# An antibody Fv against a DUF2564 domain-containing protein

The binder covers a surface made chiefly of two helices and the short loop joining them, on a DUF2564 domain-containing protein from Bacillales. The patch is largely polar, with acidic side chains and glutamines interspersed with alanines and a methionine.

Target sequence: MTQSDSSRQSQNPISSAQNSVENVHRAVSHALSHPTSQTLDEAQNAINKAEKSVDQATMHSDSSAVQQLAQELTEEEARLQNNQ

Starting Fv: VH: QVQLVQSGAEVKKPGSSVKVSCKASGYTPSLVFFEWVRQAPGQGLEWMGIIVLKYGDTDYNQRFKGRVTITADESTSTAYMELSSLRSEDTAVYYCARLELPWYRGMRLWGQGTLVTVSS VL: DIVMTQTPLSLSVTPGQPASISCRSSQSLLDLFGINALHWYLQKPGQSPQLLIYEASNRYSGVPDRFSGSGSGTDFTLKISRVEAEDVGVYYCMQNLHKPLTFGQGTKLEIK

Predicted starting complex, target first:
């Protein structure tokens, strides 16, 4: 079993936020394909976690990279909300 | 339209503290940050710190060595900056600025500035 | 902290003539997506700073096309092709790649 991107664990808060937003994309896509109370909760939890991660990245930097991550997160949240 | 309105000018004695307010009027997005920047007379701009409105997390320029405290009240969309142990070198115009993700690529919305004069 | 160095610190320009301001950073301002986290502000007398150029070369909305920005990495330039009286003020470069945000010392532009 390969270790998931150990080099990314030593990266700055922006890379951590990037990983969190990628996890949101996967969780939201899964919940839209297989909508259950569990998959929808997991997607919302991923969104909440990513919001905090983007917040922490912004404390470090608000360059275009962070702005684009925040945009992606906002778009994923809207995708999930449209399922209701 | 969104505006940032700061509290009025203050005159302070050395050793005291000052607390400047910055209120956002109009729309308040969910992920909003307030920053404080100061400018001594005839000098450049110096970043002091940031607070996230929703969570209250802060980060400070270490140049101030714990003399600055930034707080916020989400219910009123108001940020506060308190600078303690004032010295004559702290005489400056203090600006608040608001950062809104994801909307403004490097842009900040700036308050009008608050002059703080520290003199005997 | 990222140190931002502007030159010159003062310019005196005859109306209609060009002006050029340099900004150098102590480290690269390219972010993870290859975009320069370098911005230019103008502070007119008695006013708050206002954005002119974002991400090295993009004019902010309403900024006249006589203003242009160029450069990448550590060396950046703001140019004004024909200086007008309303351009008087202090020009700052600013980086938002890493907090604390840091500004150049400022370049005061005056009309000769």
């Amino acid at each position: 079993m390969t270790q998931s991107d150990s080099s990314r664990q030593s990266q700055n808060p922006i890379s951590s936020a990037q990983n969190s937003v990628e996890n949101v994309h996967r969780a939201v896509s899964h919940a839209l394909s297989h909508p259950t109370s569990q998959t929808l909760d997991e997607a919302q939890n991923a969104i909440n976690k990513a919001e905090k991660s983007v917040d922490q990245a912004t404390m470090h930097s608000d360059s275009s990279a962070v702005q684009q991550l925040a945009q992606e997160l906002t778009e994923e949240e809207a995708r999930l909300q449209n399922n209701q | 339209q969104v505006q940032l309105v700061q509290s009025g000018a203050e005159v302070k004695k050395p050793g005291s503290s000052v607390k400047v307010s910055c209120k956002a009027s109009g729309y308040t997005p969910s992920l909003v940050f307030f920053e404080w920047v100061r400018q001594a007379p005839g000098q450049g701009l110096e970043w002091m710190g940031i607070i996230v409105l929703k969570y209250g997390d802060t980060d400070y320029n270490q140049r101030f060595k714990g003399r600055v405290t930034i707080t916020a009240d989400e219910s009123t969309s108001t940020a506060y900056m308190e600078l303690s142990s004032l010295r004559s070198e702290d005489t400056a115009v203090y600006y608040c600025a608001r950062l809104e993700l994801p909307w403004y690529r490097g842009m900040r919305l700036w308050g009008q500035g608050t002059l703080v004069t520290v003199s005997s | 902290d990222i140190v931002m160095t502007q030159t010159p610190l003062s310019l005196s320009v005859t109306p209609g003539q060009p002006a050029s301001i340099s900004c150098r950073s102590s480290q690269s301002l390219l972010d993870l997506f290859g975009i320069n986290a370098l911005h230019w502000y103008l502070q007119k007398p008695g006013q708050s700073p206002q954005l002119l150029i974002y991400e090295a070369s993009n004019r902010y909305s309403g900024v006249p096309d006589r203003f242009s920005g160029s450069g990448s990495g550590t060396d950046f330039t703001l140019k004004i092709s024909r200086v007008e009286a309303e351009d008087v003020g202090v020009y700052y470069c600013m980086q938002n790649l890493h907090k604390p945000l840091t500004f150049g010392q400022g370049t005061k532009l005056e009309i000769k």

All structures and binding effects here are computed predictions, with no experimental measurement behind them. Numbering runs sequentially along each chain and follows no antibody scheme. Each variant is made from, and compared with, the best design so far, called the parent.

## CDR-H3 and CDR-L3 at the connecting loop

Heavy-chain L99, in CDR-H3, rests against target D62 in the loop. The substitution L99->Y underperforms the parent by a wide margin in silico. No reliable pose emerges, so I can only infer that the tyrosine ring is too bulky for this spot.

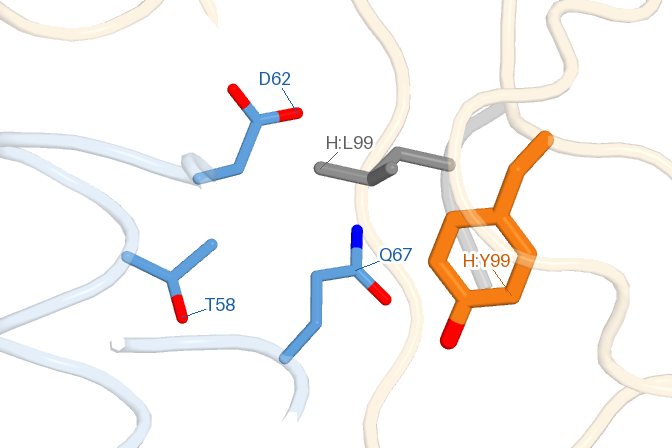
Heavy-chain L99->Y is overlaid on the parent's pose near target T58, D62 and Q67, with the old side chain gray, the new one orange and target residues blue. Dashes in these pictures mark polar contacts in a single prediction; a bond that most other predictions lack is treated as absent in the text.

Light-chain N96->S alters a CDR-L3 residue whose backbone hydrogen-bonds to target S61, D62 and S63, while its side chain lies against D62 and bonds to it as well. The substitution is predicted to destabilize the complex severely. The variant cannot be placed with confidence, but serine is probably too short to reproduce the amide's hydrogen bonds.

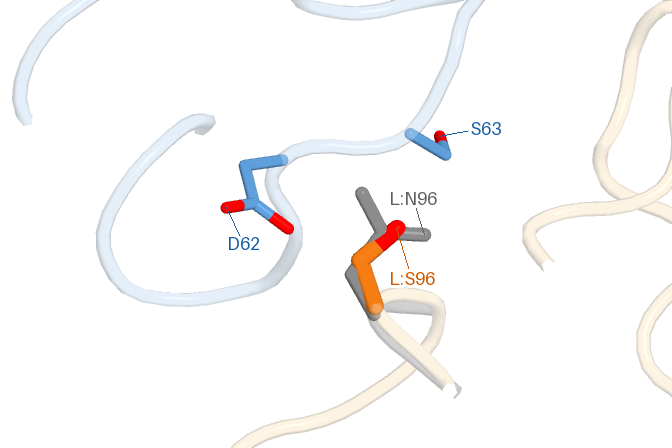
Light-chain N96->S is shown beside target D62 and S63.

Nearby, light-chain K99 hydrogen-bonds to the backbone of target T58 and lies along H60, pairing with it main chain to main chain. K99->R underperforms in silico, and its binding geometry is uncertain. Since the charge is preserved, the broader guanidinium may simply fit less well than lysine's small amine.

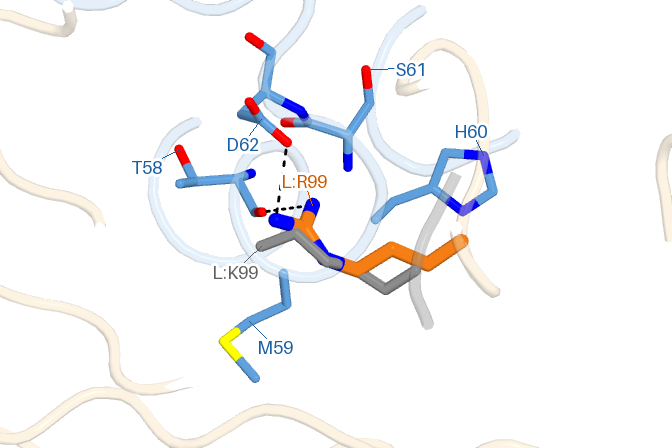
Light-chain K99->R appears with target residues T58 through D62.

Heavy-chain R108->T replaces the CDR-H3 arginine that forms a salt bridge with target D62. This variant greatly underperforms in silico. There is no trustworthy pose to inspect, but a short, neutral threonine cannot make that bridge and would likely leave the carboxylate poorly compensated.

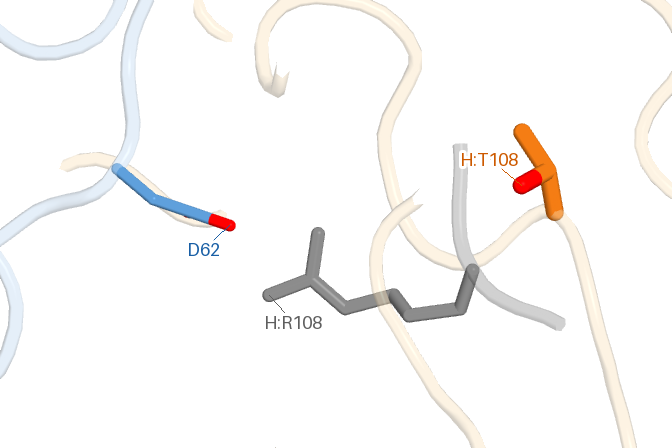
Heavy-chain R108->T is laid onto the parent's pose next to target D62.

Heavy-chain G106->Y + light-chain N96->V changes a CDR-H3 glycine with no persistent target contact, together with the asparagine that holds the target loop. The pair is predicted to be strongly destabilizing, and the model settles on no clear arrangement. Valine's side chain cannot hydrogen-bond, which fits the serine result, although the tyrosine could also be distorting CDR-H3.

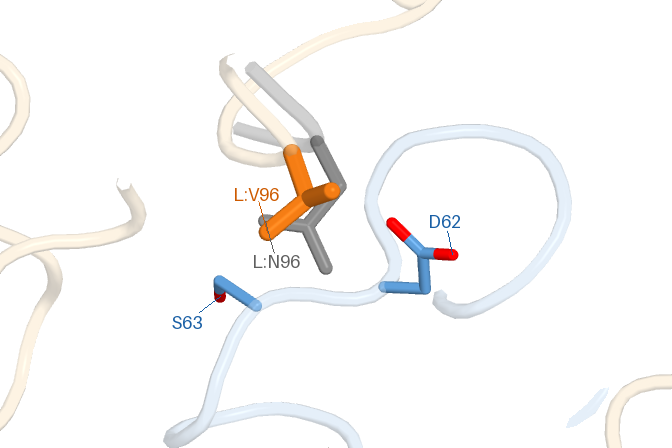
Light-chain N96->V is drawn with target D62 and S63.

## CDR-L1, CDR-H2 and CDR-H1 along the helices

In CDR-L1, light-chain I35->G removes a side chain that leans on target S64. Predicted stability is essentially unchanged. Glycine only grazes S64, and light-chain L32 loses its contact with target I14, suggesting that neither contact contributes much. The parent keeps its isoleucine.

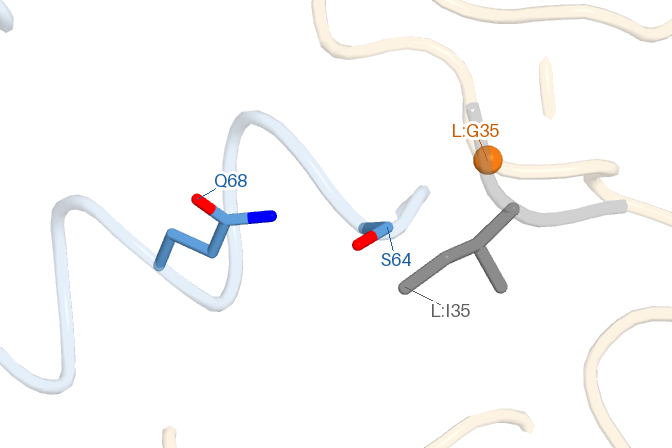
Light-chain I35->G is shown near target S64 and Q68.

Heavy-chain K54->V + Y55->T changes neighbours in CDR-H2: the lysine forms a salt bridge with target E51, while the tyrosine hydrogen-bonds to E51 and covers both it and K52. The variant underperforms in silico and yields no dependable pose. Both short, branched replacements probably fall short of E51, though I cannot divide the cost between them.

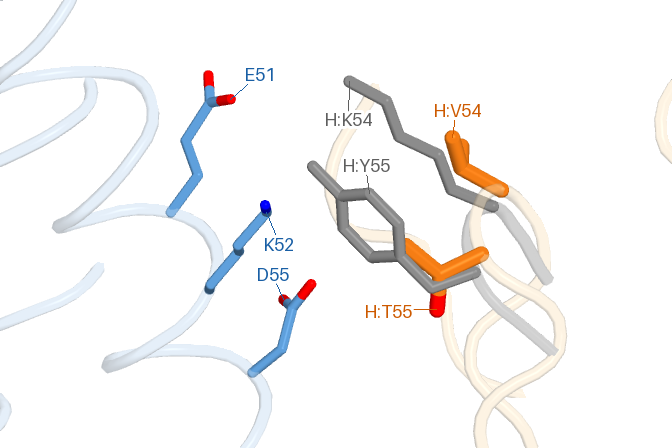
Heavy-chain K54->V + Y55->T is seen with target E51, K52 and D55.

Heavy-chain L31, in CDR-H1, only brushes target V54. L31->R is predicted to stabilize the complex, and this variant becomes the parent. The arginine lies against target E51 and forms salt bridges with D55 and E77, while the backbone of heavy-chain W103 gains a hydrogen bond to target Q67. The likely benefit is that a longer, positive side chain reaches acidic surface that leucine leaves unused.

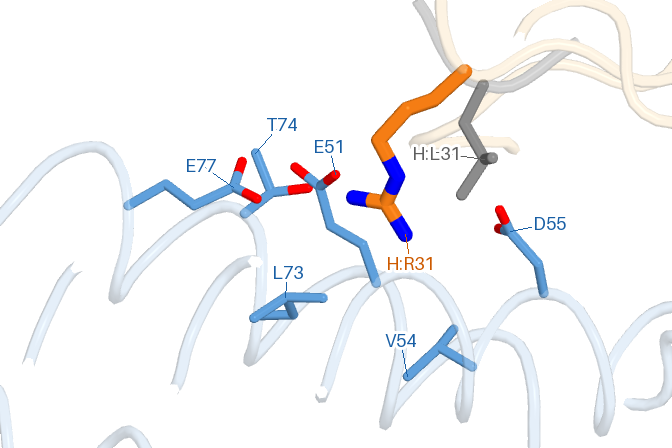
Heavy-chain L31->R is shown among target E51, V54, D55, L73, T74 and E77.

## The light-chain side and the base of CDR-H3

Light-chain L101->W enlarges a CDR-L3 residue that makes glancing contact with target D62. In silico it underperforms badly. With no reliable pose the cause is conjecture, but an indole could crowd the residues gathered around D62. Sparse target contact need not mean there is spare room.

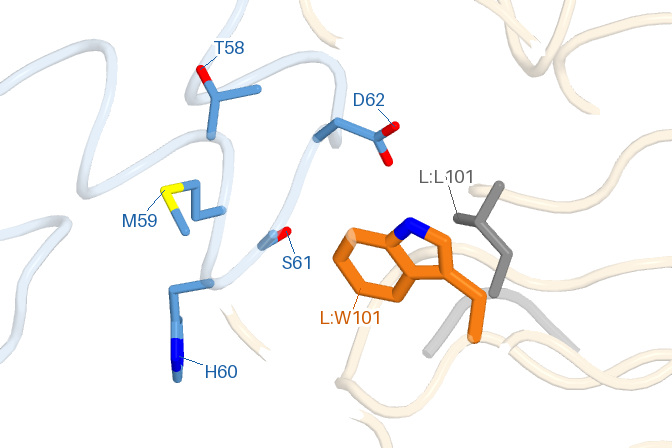
Light-chain L101->W appears alongside target residues T58 through D62.

The ring of light-chain F33, in CDR-L1, sits against target A65 and Q68. F33->N outperforms the parent in silico and is carried forward. Asparagine retains the A65 contact and hydrogen-bonds to Q68, so an amide seems the better partner for this polar stretch. Elsewhere, heavy-chain Y104 comes to rest on target D62, and the bond from heavy-chain W103 to target Q67 disappears.

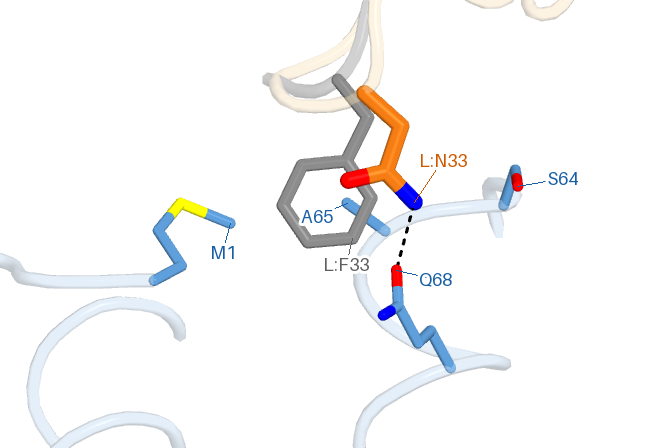
Light-chain F33->N is drawn with target M1, S64, A65 and Q68.

Heavy-chain E100->S removes a charge from a CDR-H3 position with no lasting target contact. The computed result is a tie, and glutamate stays. Serine does not engage the target either, which probably explains the indifference, although heavy-chain R31 loses its packing against target E51.

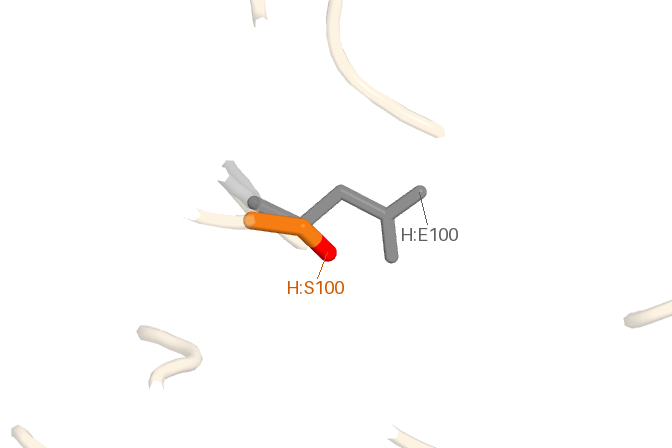
Heavy-chain E100->S is shown with no target residue near enough to draw.

One residue back, heavy-chain L99->H again replaces the leucine lying against target D62. It is predicted to destabilize the complex. Histidine still touches D62, so the contacts alone do not explain the loss. Taken with the tyrosine variant, it suggests that an aliphatic side chain fits here better than a polar ring.

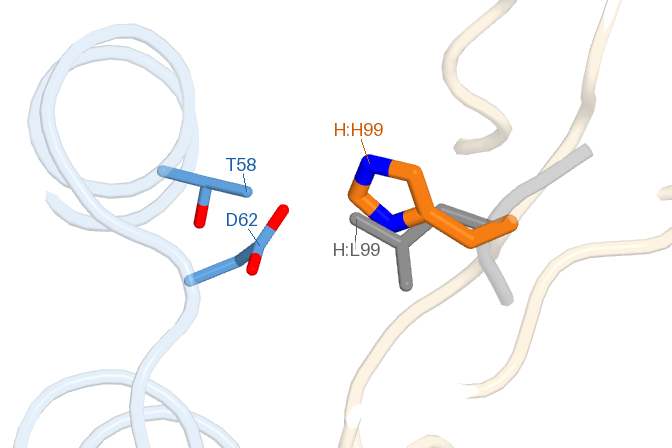
Heavy-chain L99->H is seen beside target T58 and D62.

## The heavy-chain loops on the helical face

Heavy-chain V52->S + W103->G changes a CDR-H2 valine that contacts target D55 and M59, and a CDR-H3 tryptophan that now has no consistent partner on the target. The combination outperforms in silico, and both substitutions pass into the parent.

Heavy-chain S52 hydrogen-bonds to target D55, and the G103 backbone to target Q67. Heavy-chain R31 gives up packing on target E51, but bonds to T74 and the A70 backbone and shows the E77 salt bridge again. Contacts from heavy-chain D57 to target M59 and from heavy-chain Y104 to target D62 are lost. A hydroxyl plausibly suits D55 better than valine does, and glycine may let CDR-H3 settle, but neither substitution is tested alone.

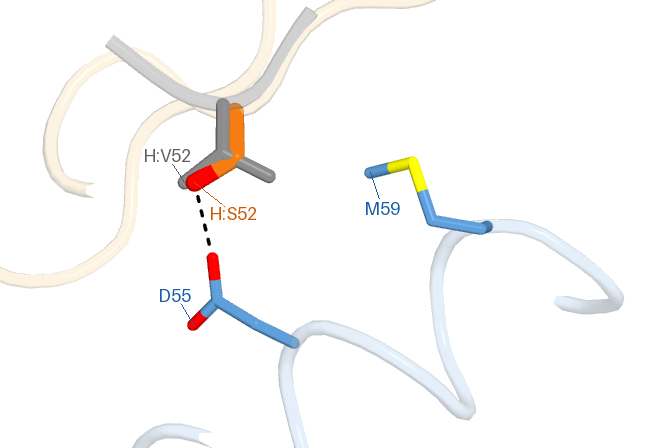
Heavy-chain V52->S is shown with target D55 and M59.

In this parent, heavy-chain R31 bridges target E51 and E77 as well as bonding to A70 and T74, whereas heavy-chain Y104 just skims target Q67. R31->W + Y104->S performs about as well in silico and is not adopted. Tryptophan spreads over target E51, V54, D55, A70 and L73 and hydrogen-bonds to D55, while the serine's backbone bonds to Q67.

Heavy-chain K54 and Y55 regain their polar contacts with target E51, but heavy-chain D57 and R105 let go of target Q56 and Q67, respectively. Broad packing may be substituting for arginine's salt bridges, unless the serine is offsetting a loss.

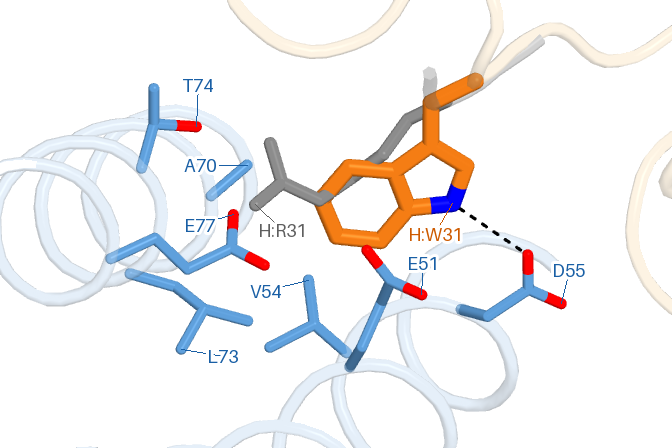
Heavy-chain R31->W appears among target E51, V54, D55, A70, L73, T74 and E77.

Heavy-chain S52->H puts a ring in place of the hydroxyl bonded to target D55. The prediction is a less stable complex. Histidine keeps a hydrogen bond to D55 and also presses against it, but heavy-chain Y55 comes off target K52 and D55, and heavy-chain R31 loses its bond to target A70. The added bulk appears to displace its neighbours.

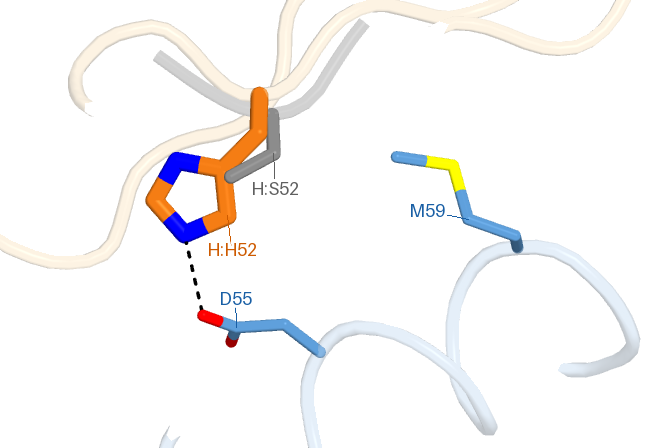
Heavy-chain S52->H is drawn next to target D55 and M59.

Heavy-chain I51, in CDR-H2, hardly reaches target M59. I51->L is neutral in silico, leaving the parent as it is. Leucine makes no sustained target contact, though heavy-chain L101 picks up one with target Q67. Position 51 probably serves the antibody's own fold, where either isomer will do.

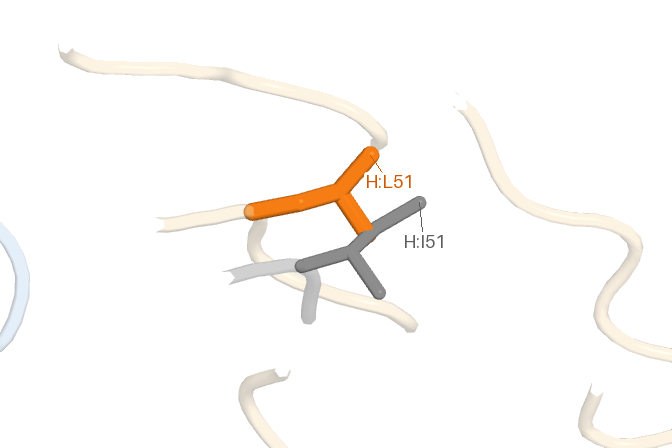
Heavy-chain I51->L is shown without target residues, as none is close enough.

Heavy-chain F33->L + light-chain K99->N involves both chains. The CDR-H1 phenylalanine covers target D55, T58 and M59. The lysine bonds to the backbone of target T58 and H60, lies along M59 and H60, and now forms a salt bridge with D62. Together the substitutions are predicted to destabilize the complex greatly.

Leucine keeps target T58 and M59 but misses D55. Asparagine holds H60 and bonds to the M59 backbone, losing the T58 bond and the D62 bridge. Heavy-chain R31 also loses its bonds to target A70 and E77, and new contacts to target E51 from heavy-chain R31, K54 and Y55 evidently do not compensate. Given the earlier arginine variant, I suspect the missing lysine, but the leucine may share the blame.

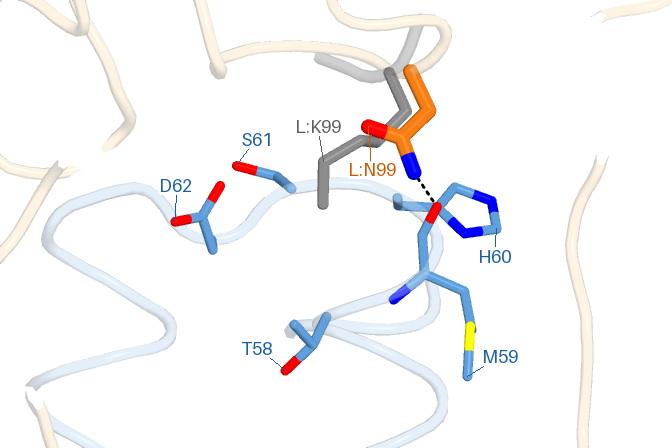
Light-chain K99->N is seen with target residues T58 through D62.

Heavy-chain F33->M + D57->N changes that same phenylalanine and a CDR-H2 aspartate that pairs with target K52 and hydrogen-bonds to Q56. The variant comes out level with the parent in silico and is not kept. Methionine covers target D55, T58 and M59 as the ring does, while asparagine gives up the salt bridge and bonds to D55 and Q56. Heavy-chain R31, K54 and Y55 again gain contacts with target E51, and R31 loses its A70 bond. Preserved packing and an even exchange of polar contacts could account for the tie.

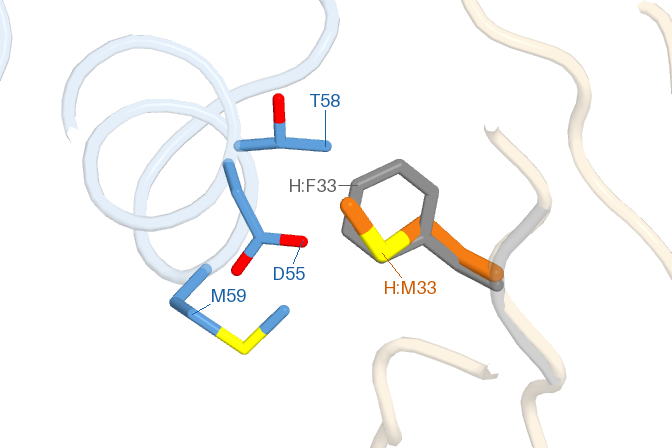
Heavy-chain F33->M is shown against target D55, T58 and M59.

## The interface as a whole

The best design of the series carries heavy-chain L31->R + V52->S + W103->G and light-chain F33->N. It far outperforms the starting Fv in silico, and its interface is modelled with confidence.

Its sequence: VH: QVQLVQSGAEVKKPGSSVKVSCKASGYTPSRVFFEWVRQAPGQGLEWMGIISLKYGDTDYNQRFKGRVTITADESTSTAYMELSSLRSEDTAVYYCARLELPGYRGMRLWGQGTLVTVSS VL: DIVMTQTPLSLSVTPGQPASISCRSSQSLLDLNGINALHWYLQKPGQSPQLLIYEASNRYSGVPDRFSGSGSGTDFTLKISRVEAEDVGVYYCMQNLHKPLTFGQGTKLEIK

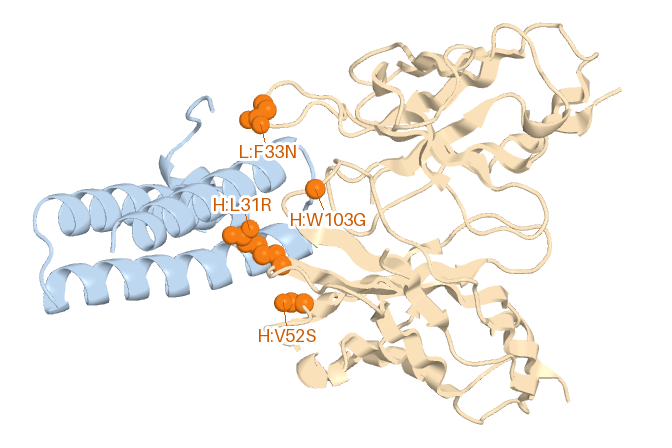
The whole final complex is shown with the target pale blue, the binder pale orange and side chains that differ from the start as orange spheres.

The predictions favor a binder that holds the target loop around D62 with closely fitted polar groups: the amide of light-chain N96 and the positive charges of light-chain K99 and heavy-chain R108. Beside them, leucine is preferred at heavy-chain 99 and light-chain 101.

On the helices, they favor a long side chain at heavy-chain 31, with arginine reaching target E51 and E77 and tryptophan a possible alternative. Heavy-chain 33 appears to need a hydrophobic residue spanning target D55, T58 and M59, such as phenylalanine or perhaps methionine. A small hydrogen-bond donor at heavy-chain 52 does well in company with glycine at 103, the heavy-chain K54 and Y55 pair is worth keeping near target E51, and an amide at light-chain 33 suits target Q68. Light-chain 35 and heavy-chain 51 and 100 tolerate the substitutions tried.

The predictions argue against rings at heavy-chain 52 or 99 or light-chain 101, and against shortening or neutralizing the side chains that bond to target D62.